# A minibinder against a bacterial RNA methyltransferase

The binder covers a largely hydrophobic surface where a helix of the target lies beside several strands, with arginines along one rim. The target is a bacterial class I SAM-dependent RNA methyltransferase, possibly a single domain of it. Every structure and outcome here comes from calculation, and none has been tested in the laboratory.

Target sequence: MLDAYSGVGLFGLTLAPRVARVIEIEENPDALQNAQTNAADLENLEFHLGRVEAILPTLKTKIDLALVDPPRAGMDRFALDALAAQEPRVLAYVSCDPATLARDAARLAQHGYALESVQPIDLFPQTYHIECVAAFRRAAV

Starting binder: MSELLEKMVKKFKENYPDGDKRGLILLNIFYIFFVEDGEITYEEFSKEIDERLEFFEKLKARQ

In silico complex, binder last:
């Protein structure tokens, strides 16, 4: 499982018991240090300090499940292309900006990834929210 | 949203009324990765997600 733009690793570390390996990629050294500290009792974590577009092409591990939580600007186009080249079976995209999600979804479609669902995240139903979780899967041939 | 995921979202909001939206994000990621493709049943999802949310809350407290 890939956990890209992982921050302190909250999602990847929580899901680590369910998968064979979690690859954490984060460019903020303090955030990644916190993730490593929190992972002390876990044995299936791999930590990479750097930009997603720089790290993804260097990985030797096959990625079947990909989680991305990019900034409001969305994914760098080279990071997105490198992720698609890893051919994950499913991609979960955590978005805080629907415009950048739409742009990145269009580029993922060029790689054969269909946007299958978009789930708004709303703890309080009567408030406006732009945060969502999107699911992408490879379109059938 | 599937009927199963809707039930779990309602349960989360009832059990964690001051809960962090990141818990809802986690619930959705877990559903996408493991439940939607039929890798685990609803019963397995319901049991495991409670354990994941407890661990998640402990991680948040350590920051």
């Amino acid at each position: 499982m890939l956990d890209a733009y992982s921050g302190v690793g909250l999602f990847g570390l929580t899901l680590a018991p369910r998968v064979a390996r979690v690859i954490e990629i984060e460019e903020n050294p303090d955030a990644l240090q916190n993730a490593q500290t929190n992972a002390a009792d876990l044995e299936n974590l791999e930590f990479h300090l750097g930009r997603v577009e720089a790290i993804l092409p260097t990985l030797k591990t096959k990625i079947d499940l990909a989680l991305v939580d990019p900034p409001r600007a969305g994914m760098d186009r080279f990071a997105l292309d490198a992720l698609a080249a890893q051919e994950p079976r499913v991609l979960a995209y955590v978005s805080c900006d629907p415009a950048t999600l739409a742009r990145d979804a269009a580029r993922l479609a060029q790689h054969g990834y269909a946007l299958e669902s978009v789930q708004p995240i709303d703890l309080f139903p009567q408030t406006y929210h732009i945060e969502c979780v999107a699911a992408f899967r490879r379109a059938a041939v | 949203m599937s009927e199963l995921l809707e039930k779990m979202v309602k349960k989360f909001k009832e059990n964690y009324p001051d809960g962090d939206k990141r818990g809802l994000i986690l619930l959705n990621i877990f559903y996408i990765f493991f439940v939607e493709d039929g890798e685990i049943t609803y019963e397995e999802f319901s049991k495991e997600i409670d354990e994941r949310l407890e661990f998640f809350e402990k991680l948040k407290a350590r920051q």

The binder has 63 residues. Its helix 2 lies across the hydrophobic surface, while helix 3 runs along the target's helix. Mutations always refer to the binder, and each variant is compared with the template, the best design up to that point.

## The hydrophobic center and its rim

What happens with N28Y and F33Y in helix 2, together with I40R in the following loop? Predicted affinity is lower. The binder's F33 sits among the target's M1, L15, L65, A66, L67, V90 and A92. Tyrosine trades packing against A66 and L67 for hydrogen bonds to their backbone, perhaps a poor exchange in so nonpolar a pocket. Y28 keeps its target neighbors, R40 finds no lasting partner, and the binder's D37 loses its salt bridge to the target's R137.

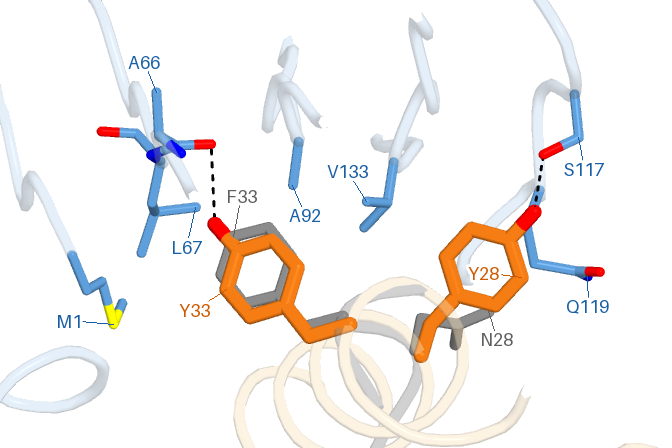
F33Y and N28Y near the target's A66, L67, Q119 and V133, with old side chains gray, new ones orange and target residues blue. In every panel, a dashed line is a polar contact in that particular model; the text counts only contacts that most of the models share.

How does the design respond to L26E in helix 2, with R52Y and F56D in helix 3? The calculation strongly disfavors it. E26 hydrogen-bonds to the target's T14 but leaves L15, and Y52 loses the target's P17. D56 gives up the phenylalanine's hold on the target's L10, F11 and T14. Replacing hydrophobic side chains with acids on this greasy patch is the likely cost.

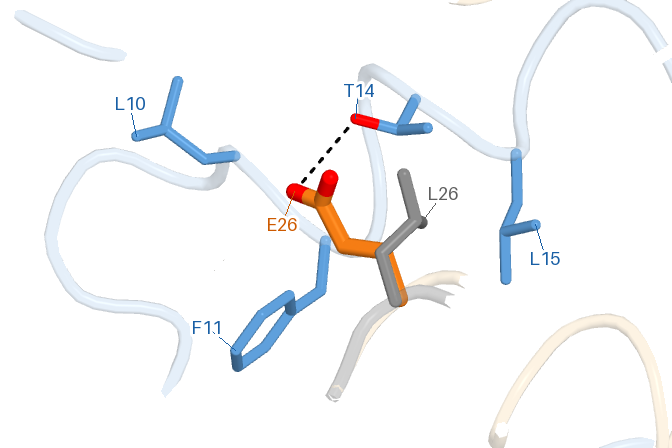
L26E beside the target's L10, F11, T14 and L15.

What do K21A, F30Y and D37E, all in helix 2, do? They are predicted to boost binding, and this variant becomes the template. The longer E37 keeps the salt bridges to the target's R89 and R137 and also reaches V90. Y30 stays against the target's L15, while A21 gives up a salt bridge to the target's E131. The added reach of E37 may help, though no mutation is tested alone.

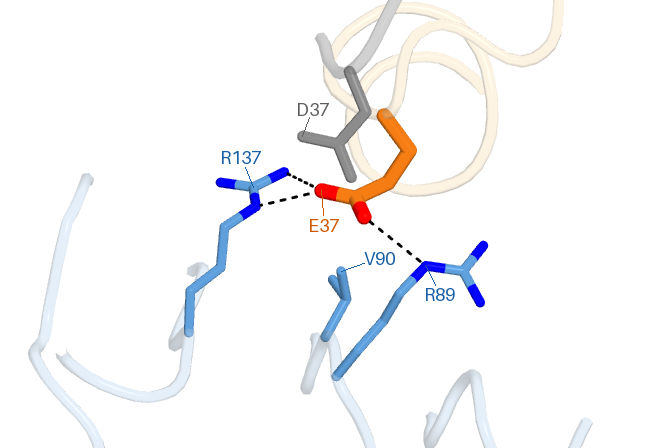
D37E with the target's R89, V90 and R137.

## Along the target's helix

How do the loop mutations G19A and D20E fare with R52K? The variant ranks worse. Both loop positions only graze the target's L123, before and after. The template's R52 lies against the target's T14 and hydrogen-bonds to its backbone, whereas lysine hardly reaches it. That loss may outweigh a new hydrogen bond from the binder's Y30 to the target's R18.

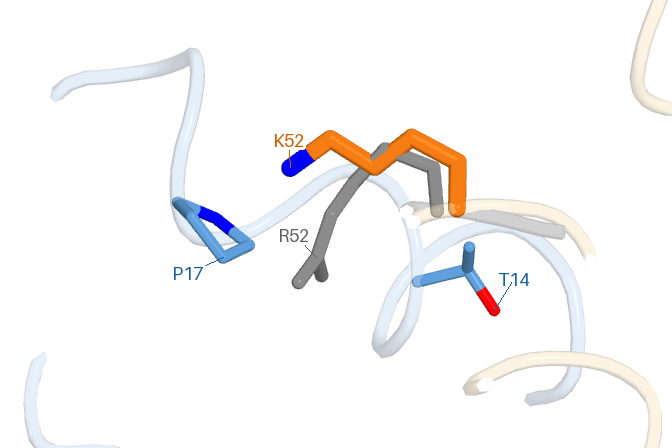
R52K near the target's T14 and P17.

What follows from pairing I40E with F56H? Predicted affinity is much lower. E40 forms a salt bridge with the target's R18, but the binder's E48 loses its own, so the arginine merely changes partners. The smaller, more polar H56 keeps the target's L10 and loses F11 and T14, again suggesting that this spot needs a large hydrophobic side chain.

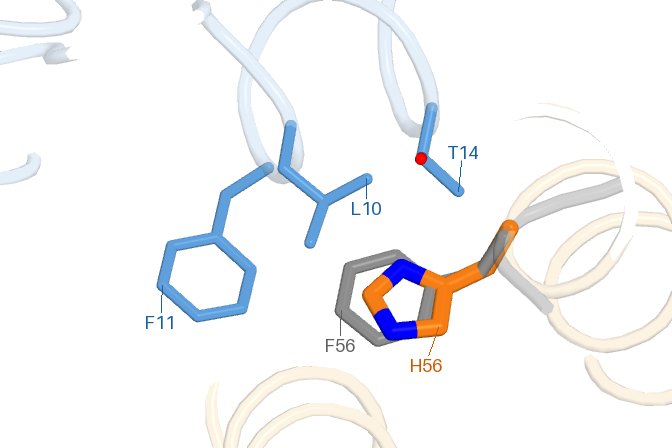
F56H beside the target's L10, F11 and T14.

Where do R22H in helix 2 and F55I and R62H in helix 3 leave the design? It is disfavored by the calculation. H22 loses the arginine's contact with the target's L10, and I55 no longer rests on the target's T14 as the phenylalanine did. Position 62 remains marginal. The binder's R52 also loses its backbone hydrogen bond, so a looser fit along the target's helix is a plausible cause.

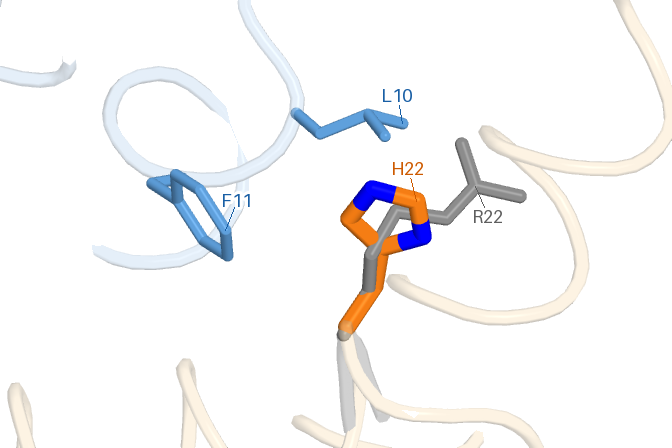
R22H near the target's L10 and F11.

What is the effect of F34H in helix 2, with E48I and K60L in helix 3? They are predicted to diminish binding sharply. The binder's F34 covers the target's R18, V19 and L65, which histidine only brushes. I48 still touches the target's R18 but cannot form glutamate's salt bridge, and L60 keeps the target's L10. Weakening both the nonpolar and the charged contacts around R18 probably explains much of the drop.

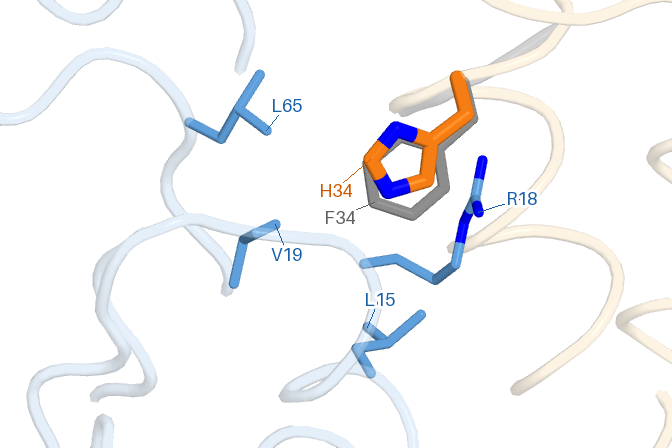
F34H with the target's L15, R18, V19 and L65.

## The strand face and the binder's periphery

How does I25E in helix 2 combine with F55Y and K60Q in helix 3? The variant ranks better, and all three mutations enter the template. E25 keeps isoleucine's contacts with the target's F11, V94, I121 and V133, although its charge sits near the like-charged E131. Y55 stays on the target's T14 and Q60 on its L10. These nearly unchanged contacts do not explain the gain.

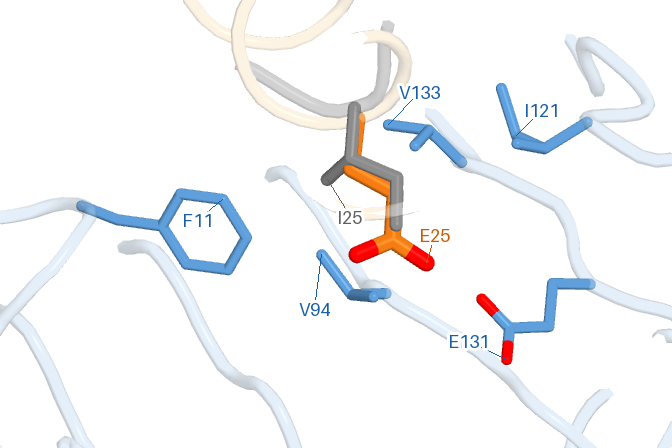
I25E among the target's F11, V94, I121, E131 and V133.

What comes of F33A together with R52T? Predicted affinity falls a long way. Of the whole target pocket around the binder's F33, alanine touches only L65, presumably leaving a cavity. T52 also loses the hydrogen bond to the backbone of the target's T14. The emptied pocket looks like the larger loss, but the variant does not separate the two.

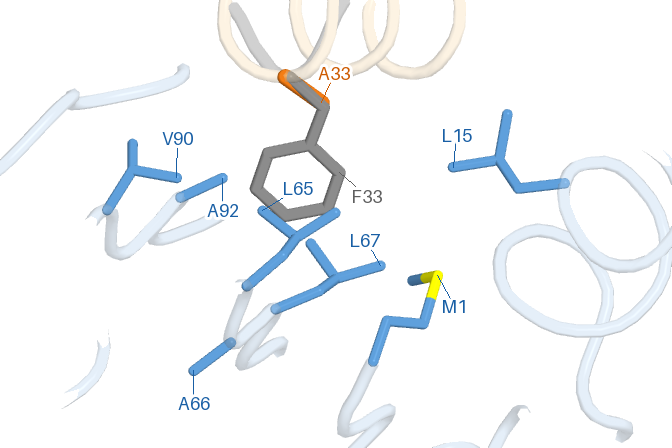
F33A facing the target's M1, L15, L65, A66, L67, V90 and A92.

What about F12Y in helix 1 and S46E in helix 3? The calculation favors the pair, and both are carried forward. Neither position makes lasting contact with the target, before or after. An effect on the binder's own fold or overall charge is possible, but the contacts offer no explanation.

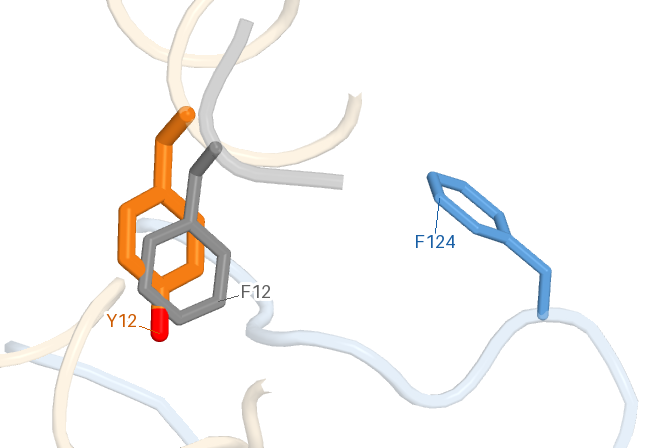
F12Y shown with the target's F124.

## The arginine rim and neighboring strands

How do K10E in helix 1 and the loop mutation E39V affect the design? It ranks about the same, so the template stays. Position 10 is off the interface with either residue. V39 drops a salt bridge to the target's R89, which suggests that this pairing is dispensable, perhaps because the binder's E37 also engages that arginine.

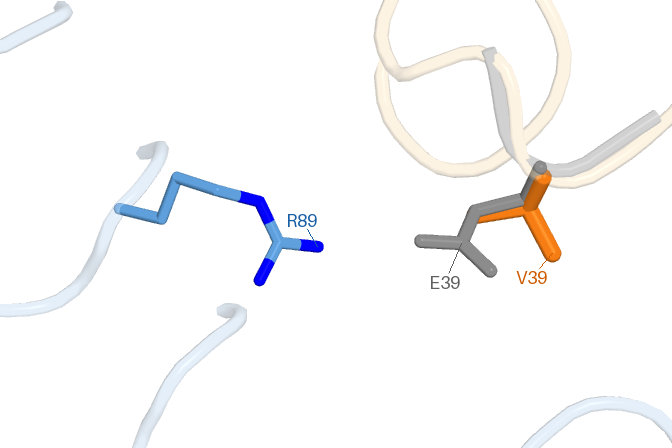
E39V near the target's R89.

What if E39V is combined with R22Q and E36R in helix 2? Predicted affinity is essentially unchanged. Q22 loses a salt bridge to the target's D69, and V39 again releases the target's R89. R36 leaves the target's R137 for a salt bridge with E116 and a hydrogen bond to S117. With an acid and a base both within reach, position 36 seems able to use either charge.

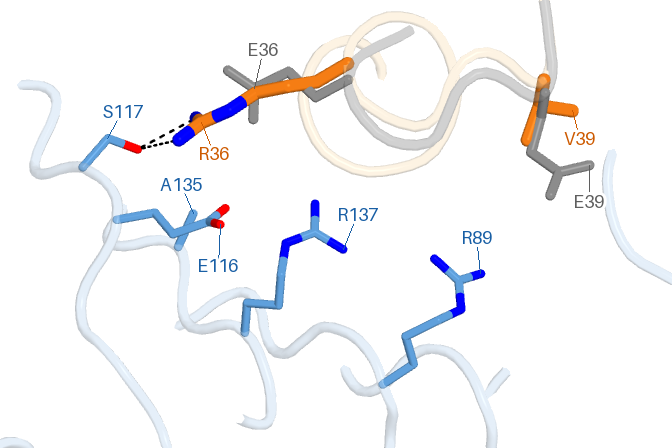
E36R and E39V near the target's R89, E116, S117 and R137.

What do N15K in helix 1 and E44Q in helix 3 bring? The calculation shows no real preference. Position 15 stays clear of the target, and Q44 loses only a glancing contact with the target's R18. Neither seems to contribute much to the interface.

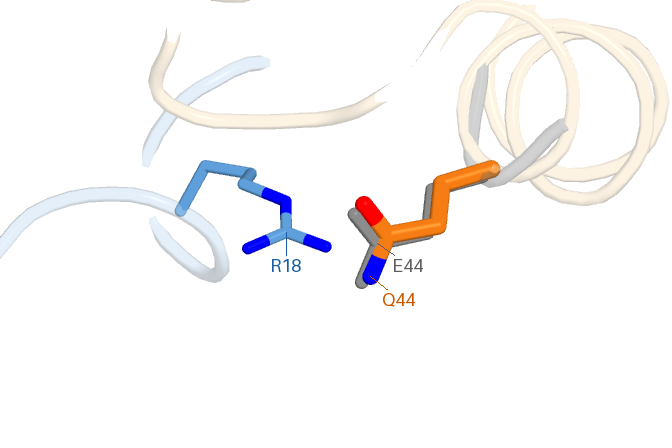
E44Q near the target's R18.

How does E25I perform alongside E36R and E44Q? The variant is level with the template in predicted affinity. I25 touches the same hydrophobic residues as glutamate, without the like charge beside the target's E131. R36 again pairs with the target's E116, though close to the positive R137, and Q44 stays off the target. Gains and losses may cancel, or all may be minor.

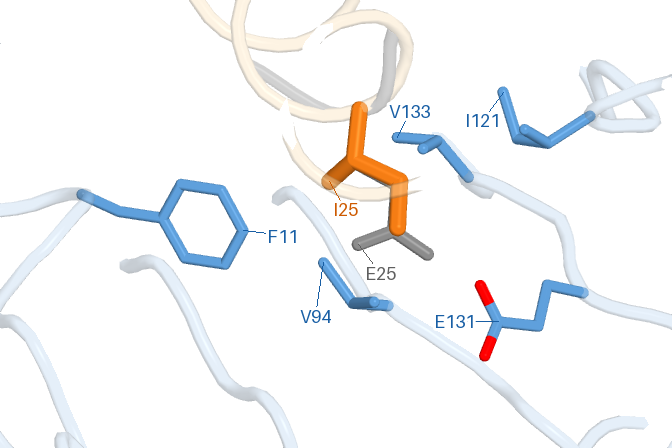
E25I among the target's F11, V94, I121, E131 and V133.

## The pockets under helix 2 and their surroundings

What results from N28S and F33V in helix 2, with Y55L in helix 3? The variant ranks far worse. S28 keeps the target's Q119 and V133, but V33, like alanine, reaches only the target's L65. Hydrophobicity alone appears insufficient without the size to fill the pocket. L55 also largely lets go of the target's T14, which both aromatic residues at this position touch.

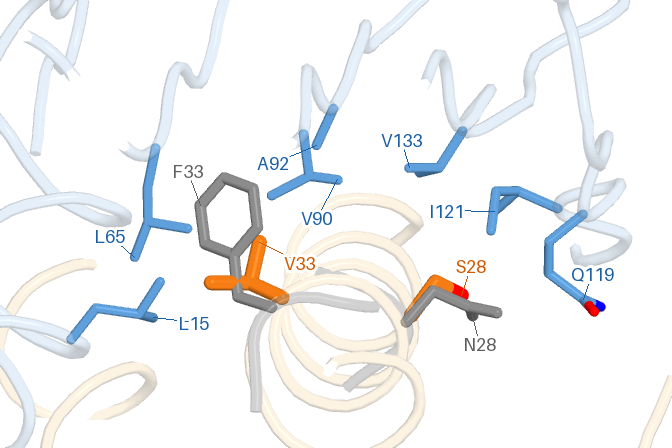
F33V and N28S near the target's L15, L65, V90, A92, Q119 and V133.

What does E25I do when paired with E57I in helix 3? Predicted affinity holds steady. I25 keeps the same hydrophobic neighbors, and position 57 stays out of contact with the target. This hints that the earlier gain from I25E, F55Y and K60Q owes little to the glutamate.

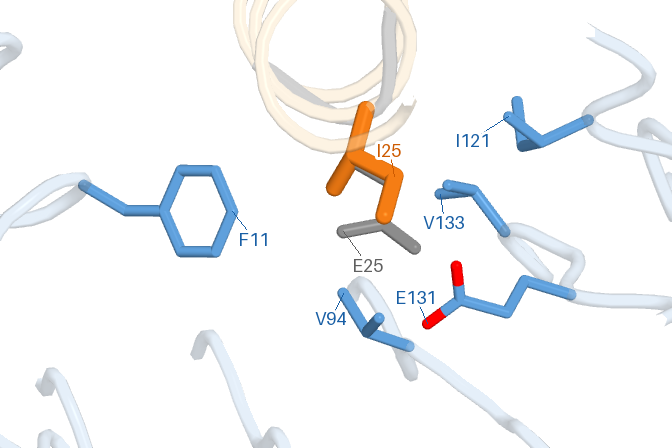
E25I with the target's F11, V94, I121 and V133.

How are I29Y and E37M, both in helix 2, received? They are heavily disfavored by the calculation. Y29 adds the target's A92, V94 and V133 to isoleucine's F11 and L67, but it may crowd the site or bury its hydroxyl, and the binder's E25 loses contact with V94. M37 still lies against the target's R89 and R137 but forms no salt bridges. Either mutation could be responsible, and more contacts need not mean a better fit.

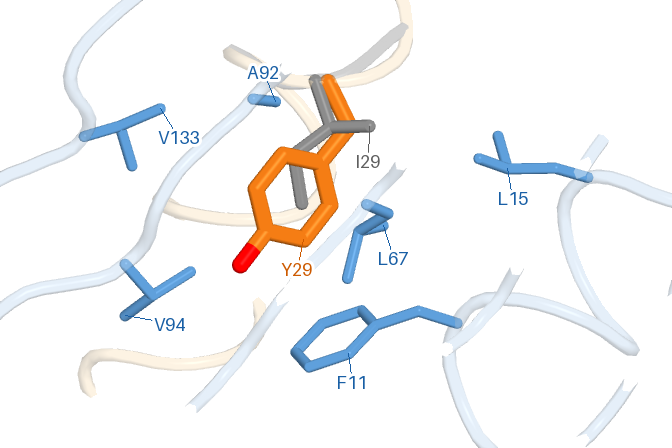
I29Y among the target's F11, L67, A92, V94 and V133.

Where does K10E with E36R rank? It comes out about even with the template. E10 remains off the interface, and R36 again turns to the target's E116 and S117. The binder's I32 loses its backbone hydrogen bond to the target's R137, as in the other E36R variants, so the new contacts may simply offset the old.

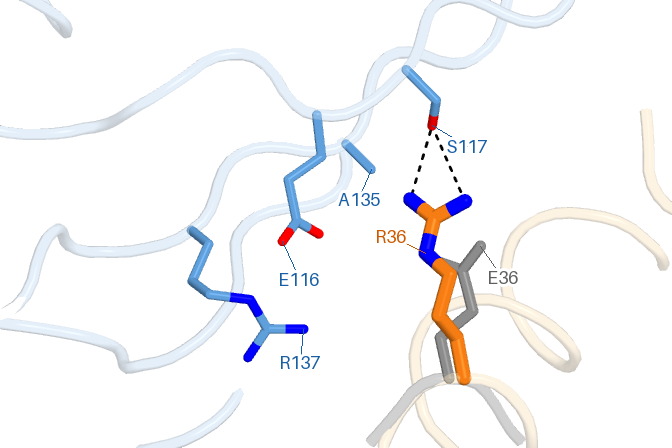
E36R near the target's E116, S117, A135 and R137.

What happens when the loop mutation D18N accompanies E25I? Predicted binding shows no clear change. Binder position 18 does not engage the target, and I25 keeps its usual hydrophobic neighbors. The binder's R22 loses its salt bridge to the target's D69 without evident cost. Position 25 again appears to accept either side chain.

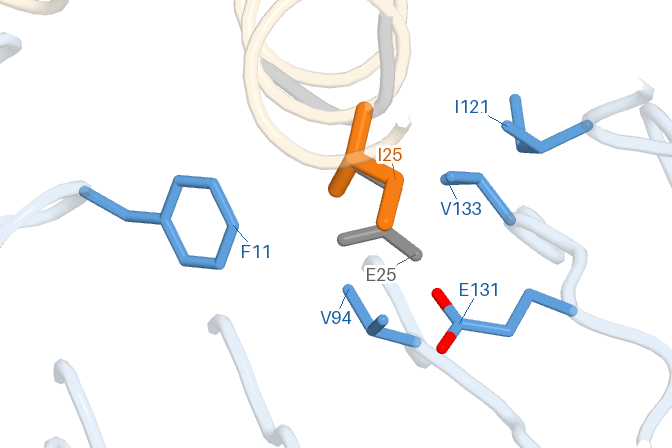
E25I beside the target's F11, V94, I121 and E131.

## What this target wants from a binder

The best design carries F12Y, K21A, I25E, F30Y, D37E, S46E, F55Y and K60Q. It ranks far better than the starting binder, and its predicted interface is confident.

Best design: MSELLEKMVKKYKENYPDGDARGLELLNIYYIFFVEEGEITYEEFEKEIDERLEYFEKLQARQ

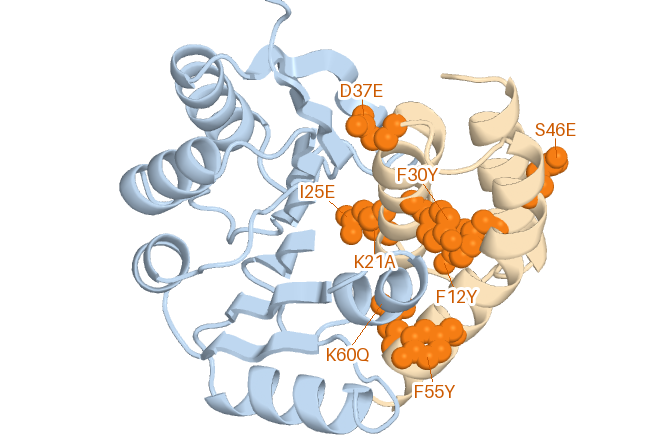
The whole complex, with the target pale blue, the binder pale orange and side chains that differ from the start as orange spheres.

Because the mutations come in groups, the preferences at single positions are inferences. The predictions favor a hydrophobic center built on the binder's phenylalanines: F33 in the pocket around the target's L15, L67 and A92, F34 over its R18 and V19, and F56 against its L10, F11 and T14. Medium-sized aliphatic residues, the binder's L26 and I29, fill in around the target's F11.

At the rim, the calculation favors acids at binder position 37, facing the target's R89 and R137, and at 48, facing its R18. Beside the target's T14, it favors arginine at binder position 52 and an aromatic ring at 55. There is more freedom at 25, which accepts glutamate or isoleucine, at 36, which accepts either charge, and at 39 and 44.

The predictions argue against smaller or more polar replacements for the central phenylalanines, an acid at 26, a bulky tyrosine at 29, and nonpolar residues in place of the acids at 37 and 48.